The target is an HTH deoR-type domain-containing protein from Lactobacillales.

Target sequence: MAESRLFRILYLLLEKGSTTAPELARLFEVSVRTIYRDIERLSMAGIPLYSIPGKTGGIFLMKDFVLELIFFKLRK

Starting nanobody, numbered sequentially along the chain: QVQLQESGGGLVQAGGSLRLSCAASGRTSSLSSMGWFRKAPGKEREFVAAIILREGKTYYADSVKGRFAFSRDNAKNTVYLQMNSLKPEDTAVYYCVAVSWYSADVANDEIYAYWGQGTQVTVSS

Every structure and outcome here is a computational prediction, not a laboratory measurement.

The first candidate makes Y112→R in the nanobody's CDR3 loop, replacing a tyrosine with no steady target contact. Is predicted binding tightened or loosened? Greatly loosened, by the look of it, and no reliable bound arrangement emerges. The contacts don't explain this, though the tyrosine may support the loop's shape. The starting sequence remains the working design.

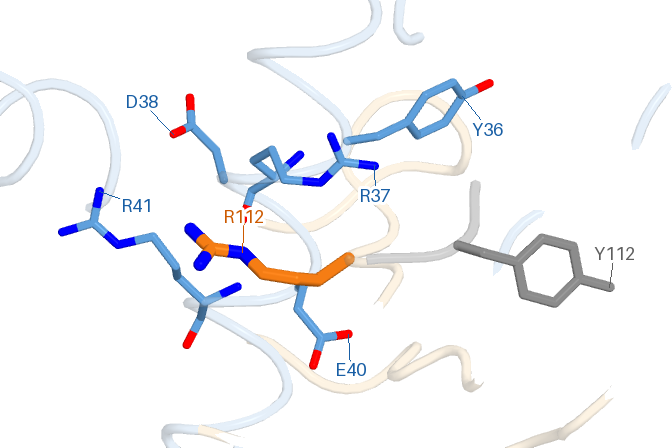
Y112→R overlaid on the earlier pose near target Y36, R37 and E40, with the old side chain gray, the new one orange and target residues blue. Throughout, dashed lines are the polar contacts of just the one model drawn; the text goes by what most predictions agree on, which may be fewer bonds.

Binder Y114, also in CDR3, hydrogen-bonds to target E40 and rests against it. Is binding lost with Y114→V? No, it's predicted to be preserved. Valine leaves the target and binder S100 loses its backbone hydrogen bonds, but new contacts elsewhere with target V32, R37 and P53 may compensate. The substitution isn't kept.

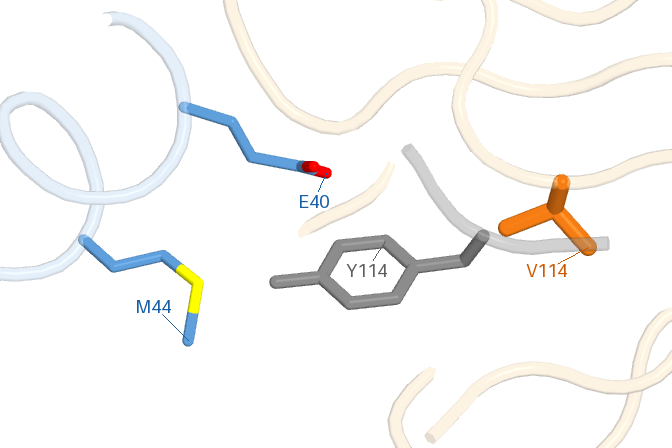
Y114→V beside target E40 and M44.

Next come S103→T, Y112→L and Y114→F, changing a serine that grazes target S51 along with both tyrosines just tested. True or false: would this favor binding over the working design? False; it is predicted to disfavor binding strongly, leaving the nanobody's placement uncertain. Losing Y112 is a plausible cause, but the three effects can't be separated.

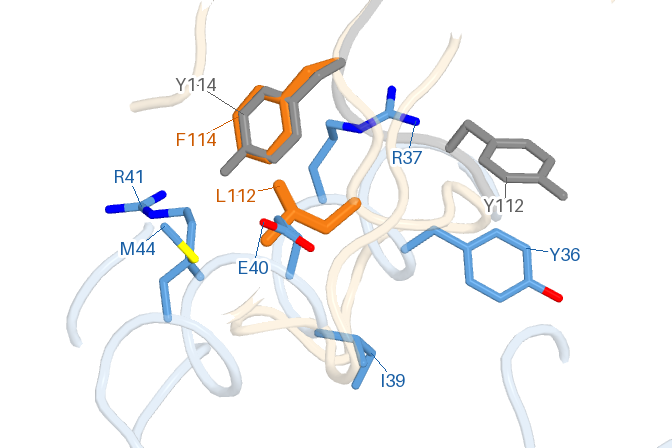
Y114→F and Y112→L overlaid on the earlier pose near target R37, E40 and M44.

Y112→D puts a negative charge in place of the tyrosine that makes no lasting target contact. Does this variant outperform the working design? No, it underperforms badly in the prediction, with no dependable complex. Since both charges fare poorly, the loop probably needs something tyrosine supplies, perhaps its uncharged ring.

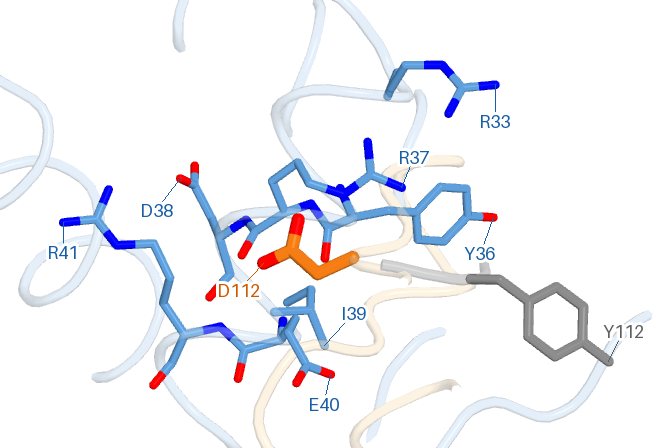
Y112→D overlaid on the earlier pose near target R33, R37 and E40.

Binder S30, in CDR1, touches target M44. In CDR3, S100 hydrogen-bonds to target E40 and S43, while Y102 lies against target Y50 and pairs backbones with S51. Do S30→Y, S100→T and Y102→F together help or hurt? Neither, as modelled, and they aren't adopted. Those contacts all survive, probably because threonine keeps a hydroxyl and phenylalanine keeps a nonpolar surface against Y50.

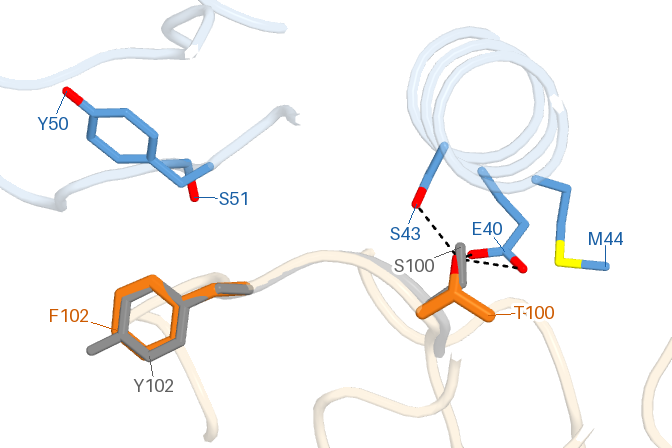
S100→T and Y102→F with target E40, S43, M44, Y50 and S51.

Binder V99 only brushes target E40, S100 bonds to the same helix, and E110 leans on target Y36. What do V99→R, S100→F and E110→D do to binding? They severely impair predicted binding, and the new contacts can't be trusted. Phenylalanine may be too bulky for the serine's site and lacks its hydroxyl, though either companion substitution could contribute.

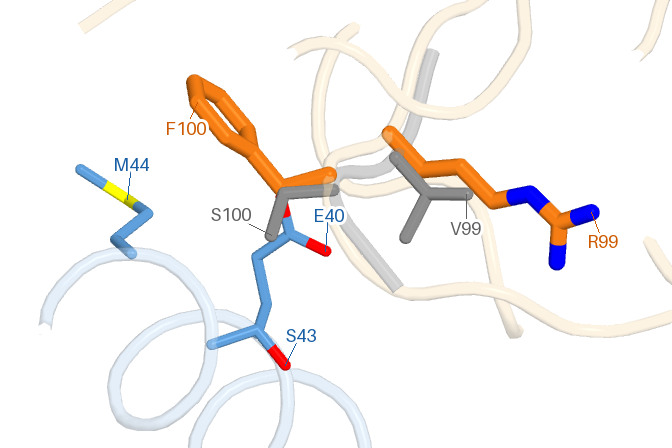
S100→F and V99→R with target E40, S43 and M44.

S100→G, Y102→E and Y112→V remove, respectively, the hydroxyl bonded to target E40 and S43, the ring against target Y50, and a ring with no regular target partner. Is binding tightened or loosened? Sharply loosened in the prediction, with no convincing fit. Each is suspect: glycine adds flexibility, glutamate brings charge to a packing site, and Y112 has already been sensitive to replacement.

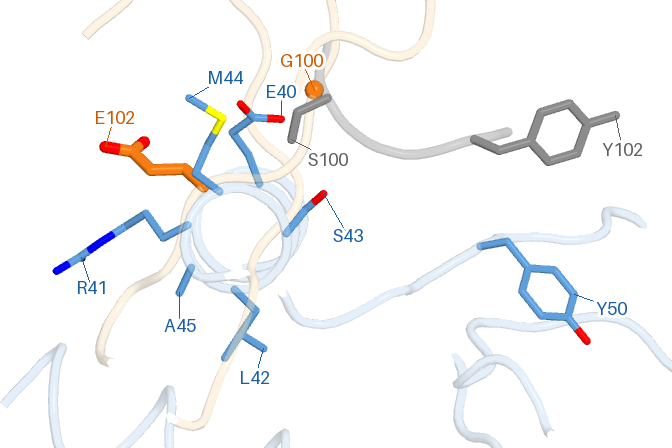
S100→G and Y102→E overlaid on the earlier pose near target E40, S43, M44 and Y50.

Binder S30 sits against target M44, while N108 skims target Y36 and I111 presses on it. Is binding lost with S30→D, N108→S and I111→V? No, computed binding holds about level. D30 still meets M44, S108 has no steady partner, and V111 still reaches Y36, suggesting that a smaller branched side chain suffices there. The working design stays as it is.

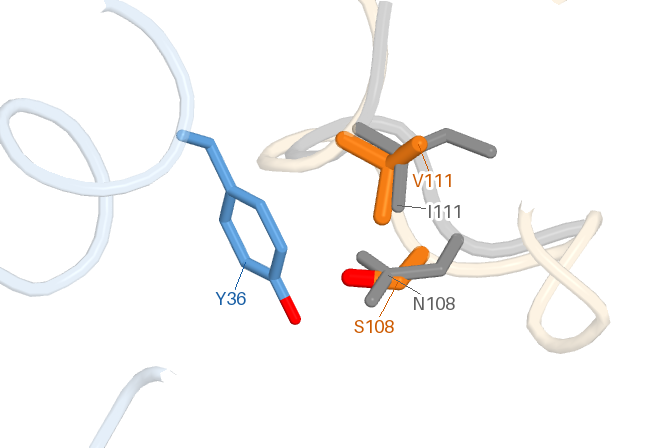
I111→V and N108→S beside target Y36.

Y102→W enlarges the binder ring that meets target Y50, while E110→V and I111→S replace two neighbors of target Y36. True or false: would the trio favor binding? False; predicted binding falls steeply, and no clear docking arrangement remains. Tryptophan may crowd the target strand, or serine may offer Y36 too little nonpolar surface, but no single substitution can be blamed.

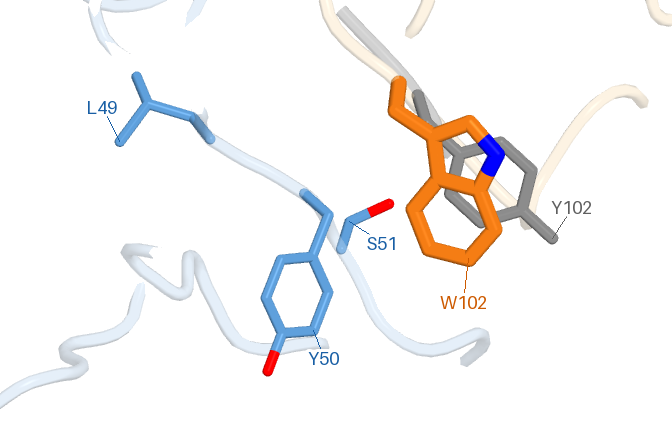
Y102→W with target L49, Y50 and S51.

Another candidate combines S30→Q, Y102→F and Y114→T, at positions touching target M44, the Y50–S51 strand and E40, respectively. Does it outperform the working design? No, it is predicted to underperform. Q30 and F102 preserve their contacts, but T114 lets go of E40, and binder S100 loses its side-chain bond to target S43. Those losses may outweigh fresh contacts with target R37 and P53, although leaving E40 was tolerated with valine at 114.

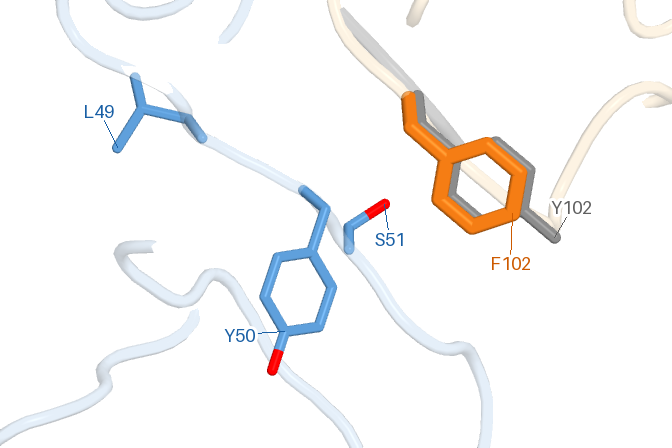
Y102→F with target L49, Y50 and S51.

Binder S30 contacts target M44, V99 lies just within reach of target E40, and Y114 both bonds to and covers that glutamate. Do S30→D, V99→T and Y114→N help or hurt? They hurt predicted binding. T99 and N114 both hydrogen-bond to E40, yet D30 almost leaves M44, binder W101 loses packing against target E40 and S43, and binder S100 loses a bond to S43. Added polar contacts apparently don't make up for a looser fit.

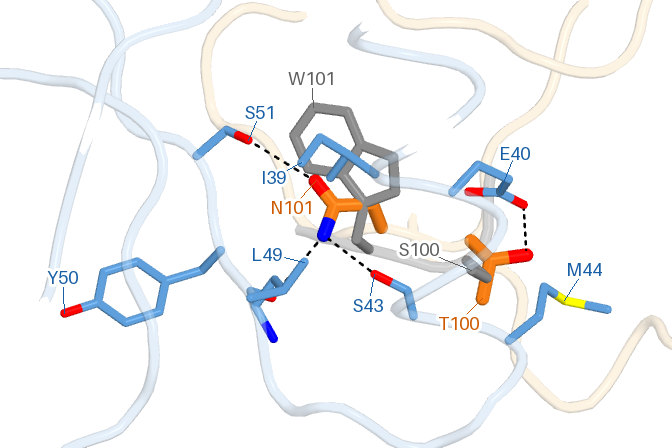
W101→N and S100→T with target I39, E40, S43 and L49.



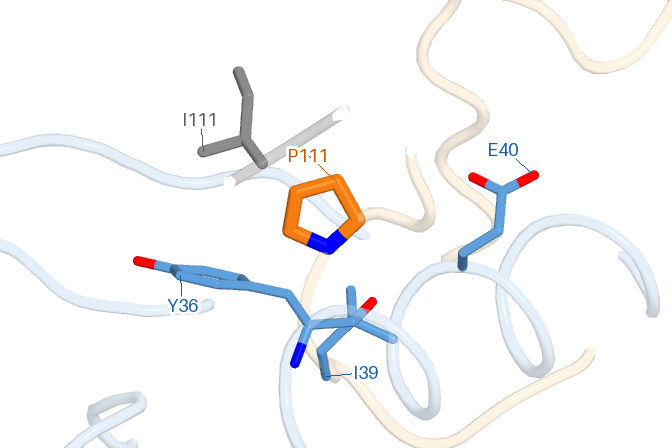
I111→P overlaid on the earlier pose near target Y36, I39 and E40.



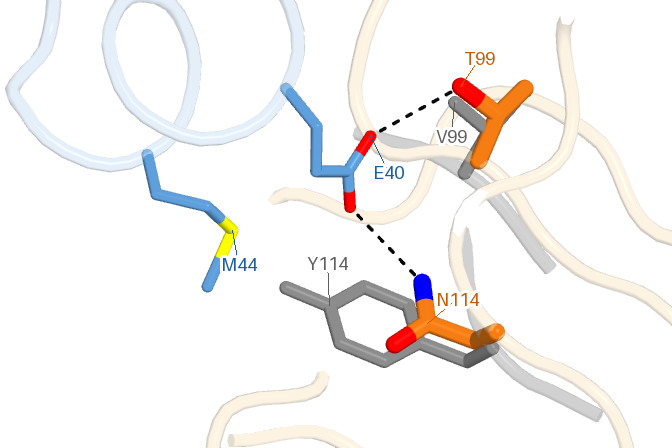
Y114→N and V99→T with target E40 and M44.

Two candidates tried just before that one start from the same working design. One makes R27→Y, S100→T and W101→N. Binder R27, in CDR1, bonds to the backbone of target M44, S100 bonds to target E40 and S43, and W101 spreads across target Y36, I39, E40 and S43. What does this do to binding? It greatly impairs predicted binding, leaving the complex unresolved. Since T100 was tolerated in another combination, losing tryptophan's broad surface or arginine's hydrogen bond is the likelier cause.

The other, I111→P, replaces the isoleucine resting on target Y36. Is binding tightened or loosened? Much loosened, by the look of the prediction, with no trustworthy placement. Valine was accommodated here, so the trouble may be proline's constraint on the backbone more than its smaller size.

Binder W101 covers the target helix from Y36 to S43, Y102 meets target Y50 and S51, and A107 has no steady contact. Is binding lost with W101→F, Y102→V and A107→D? No, predicted binding is gained, and all three enter the working design. F101 still packs against Y36, I39 and E40, and its backbone now bonds to E40 and S43. V102 keeps the strand contacts and also reaches target M62, while D107 stays off the interface. Smaller nonpolar side chains may let the loop settle better, but the credit belongs to the set.

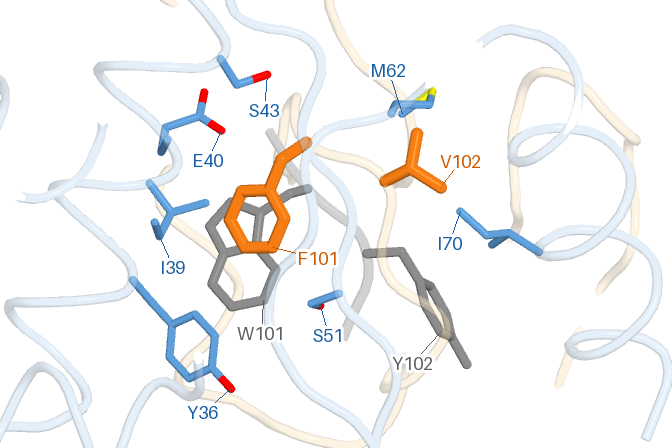
W101→F and Y102→V with target Y36, I39, E40, S43, S51 and M62.

In this working design, binder A113 nestles against target R37 and E40. True or false: would A113→N favor binding? False; it is expected to disfavor binding heavily, and no credible complex results. Alanine's methyl group probably fits a space too tight for a larger, polar amide.

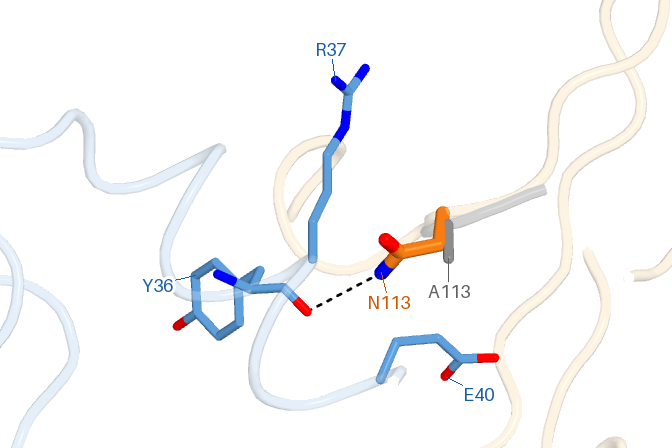
A113→N with target Y36, R37 and E40.

Over in CDR2, binder R54 lies against target F71. Does the R54→S variant outperform the working design? No, its modelled binding is weaker. Serine makes no steady contact, and CDR3 loses its touch on target M62 and the bond from binder S103 to target S51. Arginine's long side chain may give the aromatic ring a surface that serine is too short to offer.

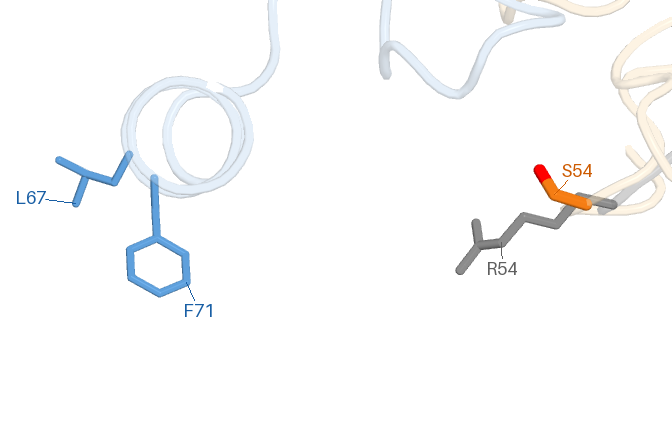
R54→S with target L67 and F71.

Binder A104 pairs backbones with target S51 and touches target L74. Does A104→Y help or hurt? It helps, according to the prediction, and joins the working design. Tyrosine keeps the backbone bond and lies against target I52 instead of L74. Nearby contacts shift, with binder F101 trading packing on target Y36 for S43, and binder V102 leaving target M62. The ring plausibly reinforces the backbone pairing by covering a nonpolar side chain on the same strand.

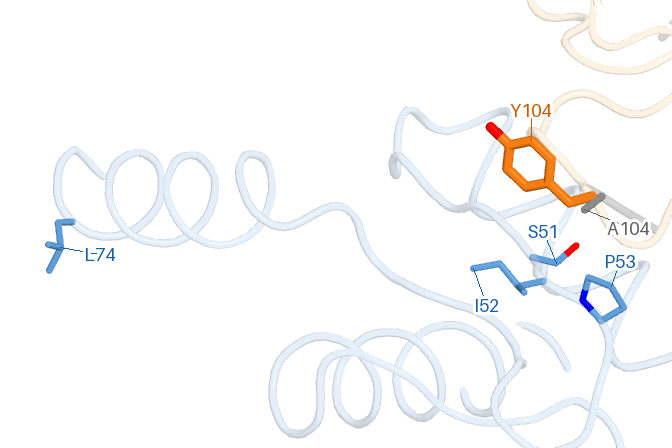
A104→Y with target S51, I52, P53 and L74.

Binder Y114 still hydrogen-bonds to and rests on target E40. What does Y114→D do to binding? It drastically impairs predicted binding, leaving the bound position in doubt. Valine was tolerated here in the starting design, so losing the ring seems an incomplete explanation. Repulsion between aspartate and E40 is a likely contributor.

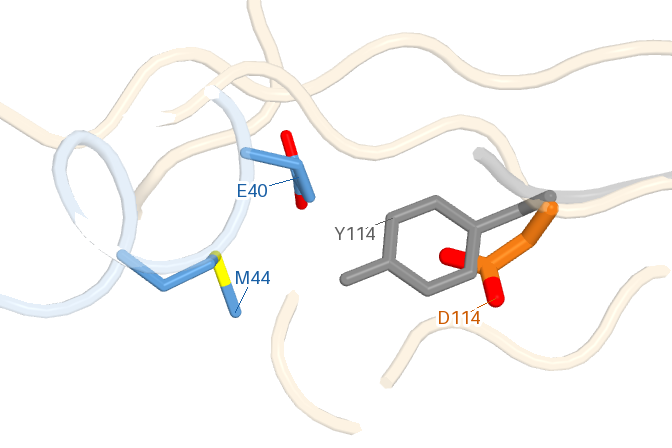
Y114→D overlaid on the earlier pose near target E40 and M44.

Y104→Q replaces the tyrosine that covers target I52 and pairs backbones with target S51. Is binding tightened or loosened? Loosened, as computed, so tyrosine stays. Glutamine retains the backbone bond but loses the I52 contact. Alanine also made that bond and fared worse than tyrosine, which points to the ring's packing as the advantage.

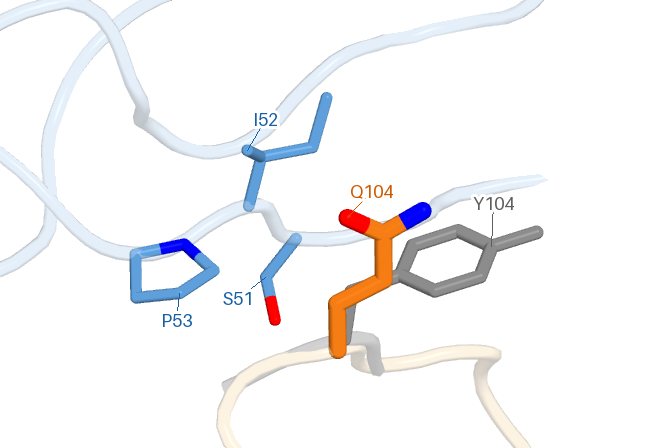
Y104→Q with target S51, I52 and P53.

The best design overall carries W101→F, Y102→V, A104→Y and A107→D. It is predicted to bind far better than the starting nanobody, with moderate confidence in the modelled interface.

Final sequence: QVQLQESGGGLVQAGGSLRLSCAASGRTSSLSSMGWFRKAPGKEREFVAAIILREGKTYYADSVKGRFAFSRDNAKNTVYLQMNSLKPEDTAVYYCVAVSFVSYDVDNDEIYAYWGQGTQVTVSS

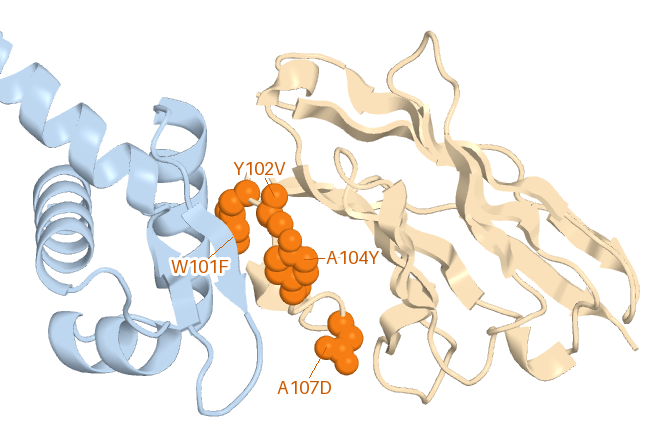
The whole final complex, with the target pale blue, the binder pale orange and side chains that differ from the start as orange spheres.

The predictions favor a binder whose CDR3 spans both the target's helix, from V32 to M44, and its strand, from L49 to I52. Against the helix, they favor a small hydroxyl-bearing residue at binder position 100 to bond with target E40 and S43, followed by an aromatic ring at 101. Along the strand, binder positions 102 and 104 bond through their backbones to target S51, with a nonpolar side chain at 102 against Y50 and tyrosine at 104 against I52. F101 and V102 are supported as a set with D107, whereas Y104 has evidence of its own.

Around that core, the predictions favor a branched nonpolar residue at binder position 111 for target Y36, tyrosine at 112, a small alanine at 113 and a long arginine at 54. Binder R27 stays against target M44, and position 30 seems forgiving. The clearest things to avoid in the binder are charge at 112, proline at 111, asparagine at 113 and aspartate at 114 beside target E40. Combined substitutions also suggest, less firmly, that the hydroxyl at 100 and the ring at 101 should not be given up.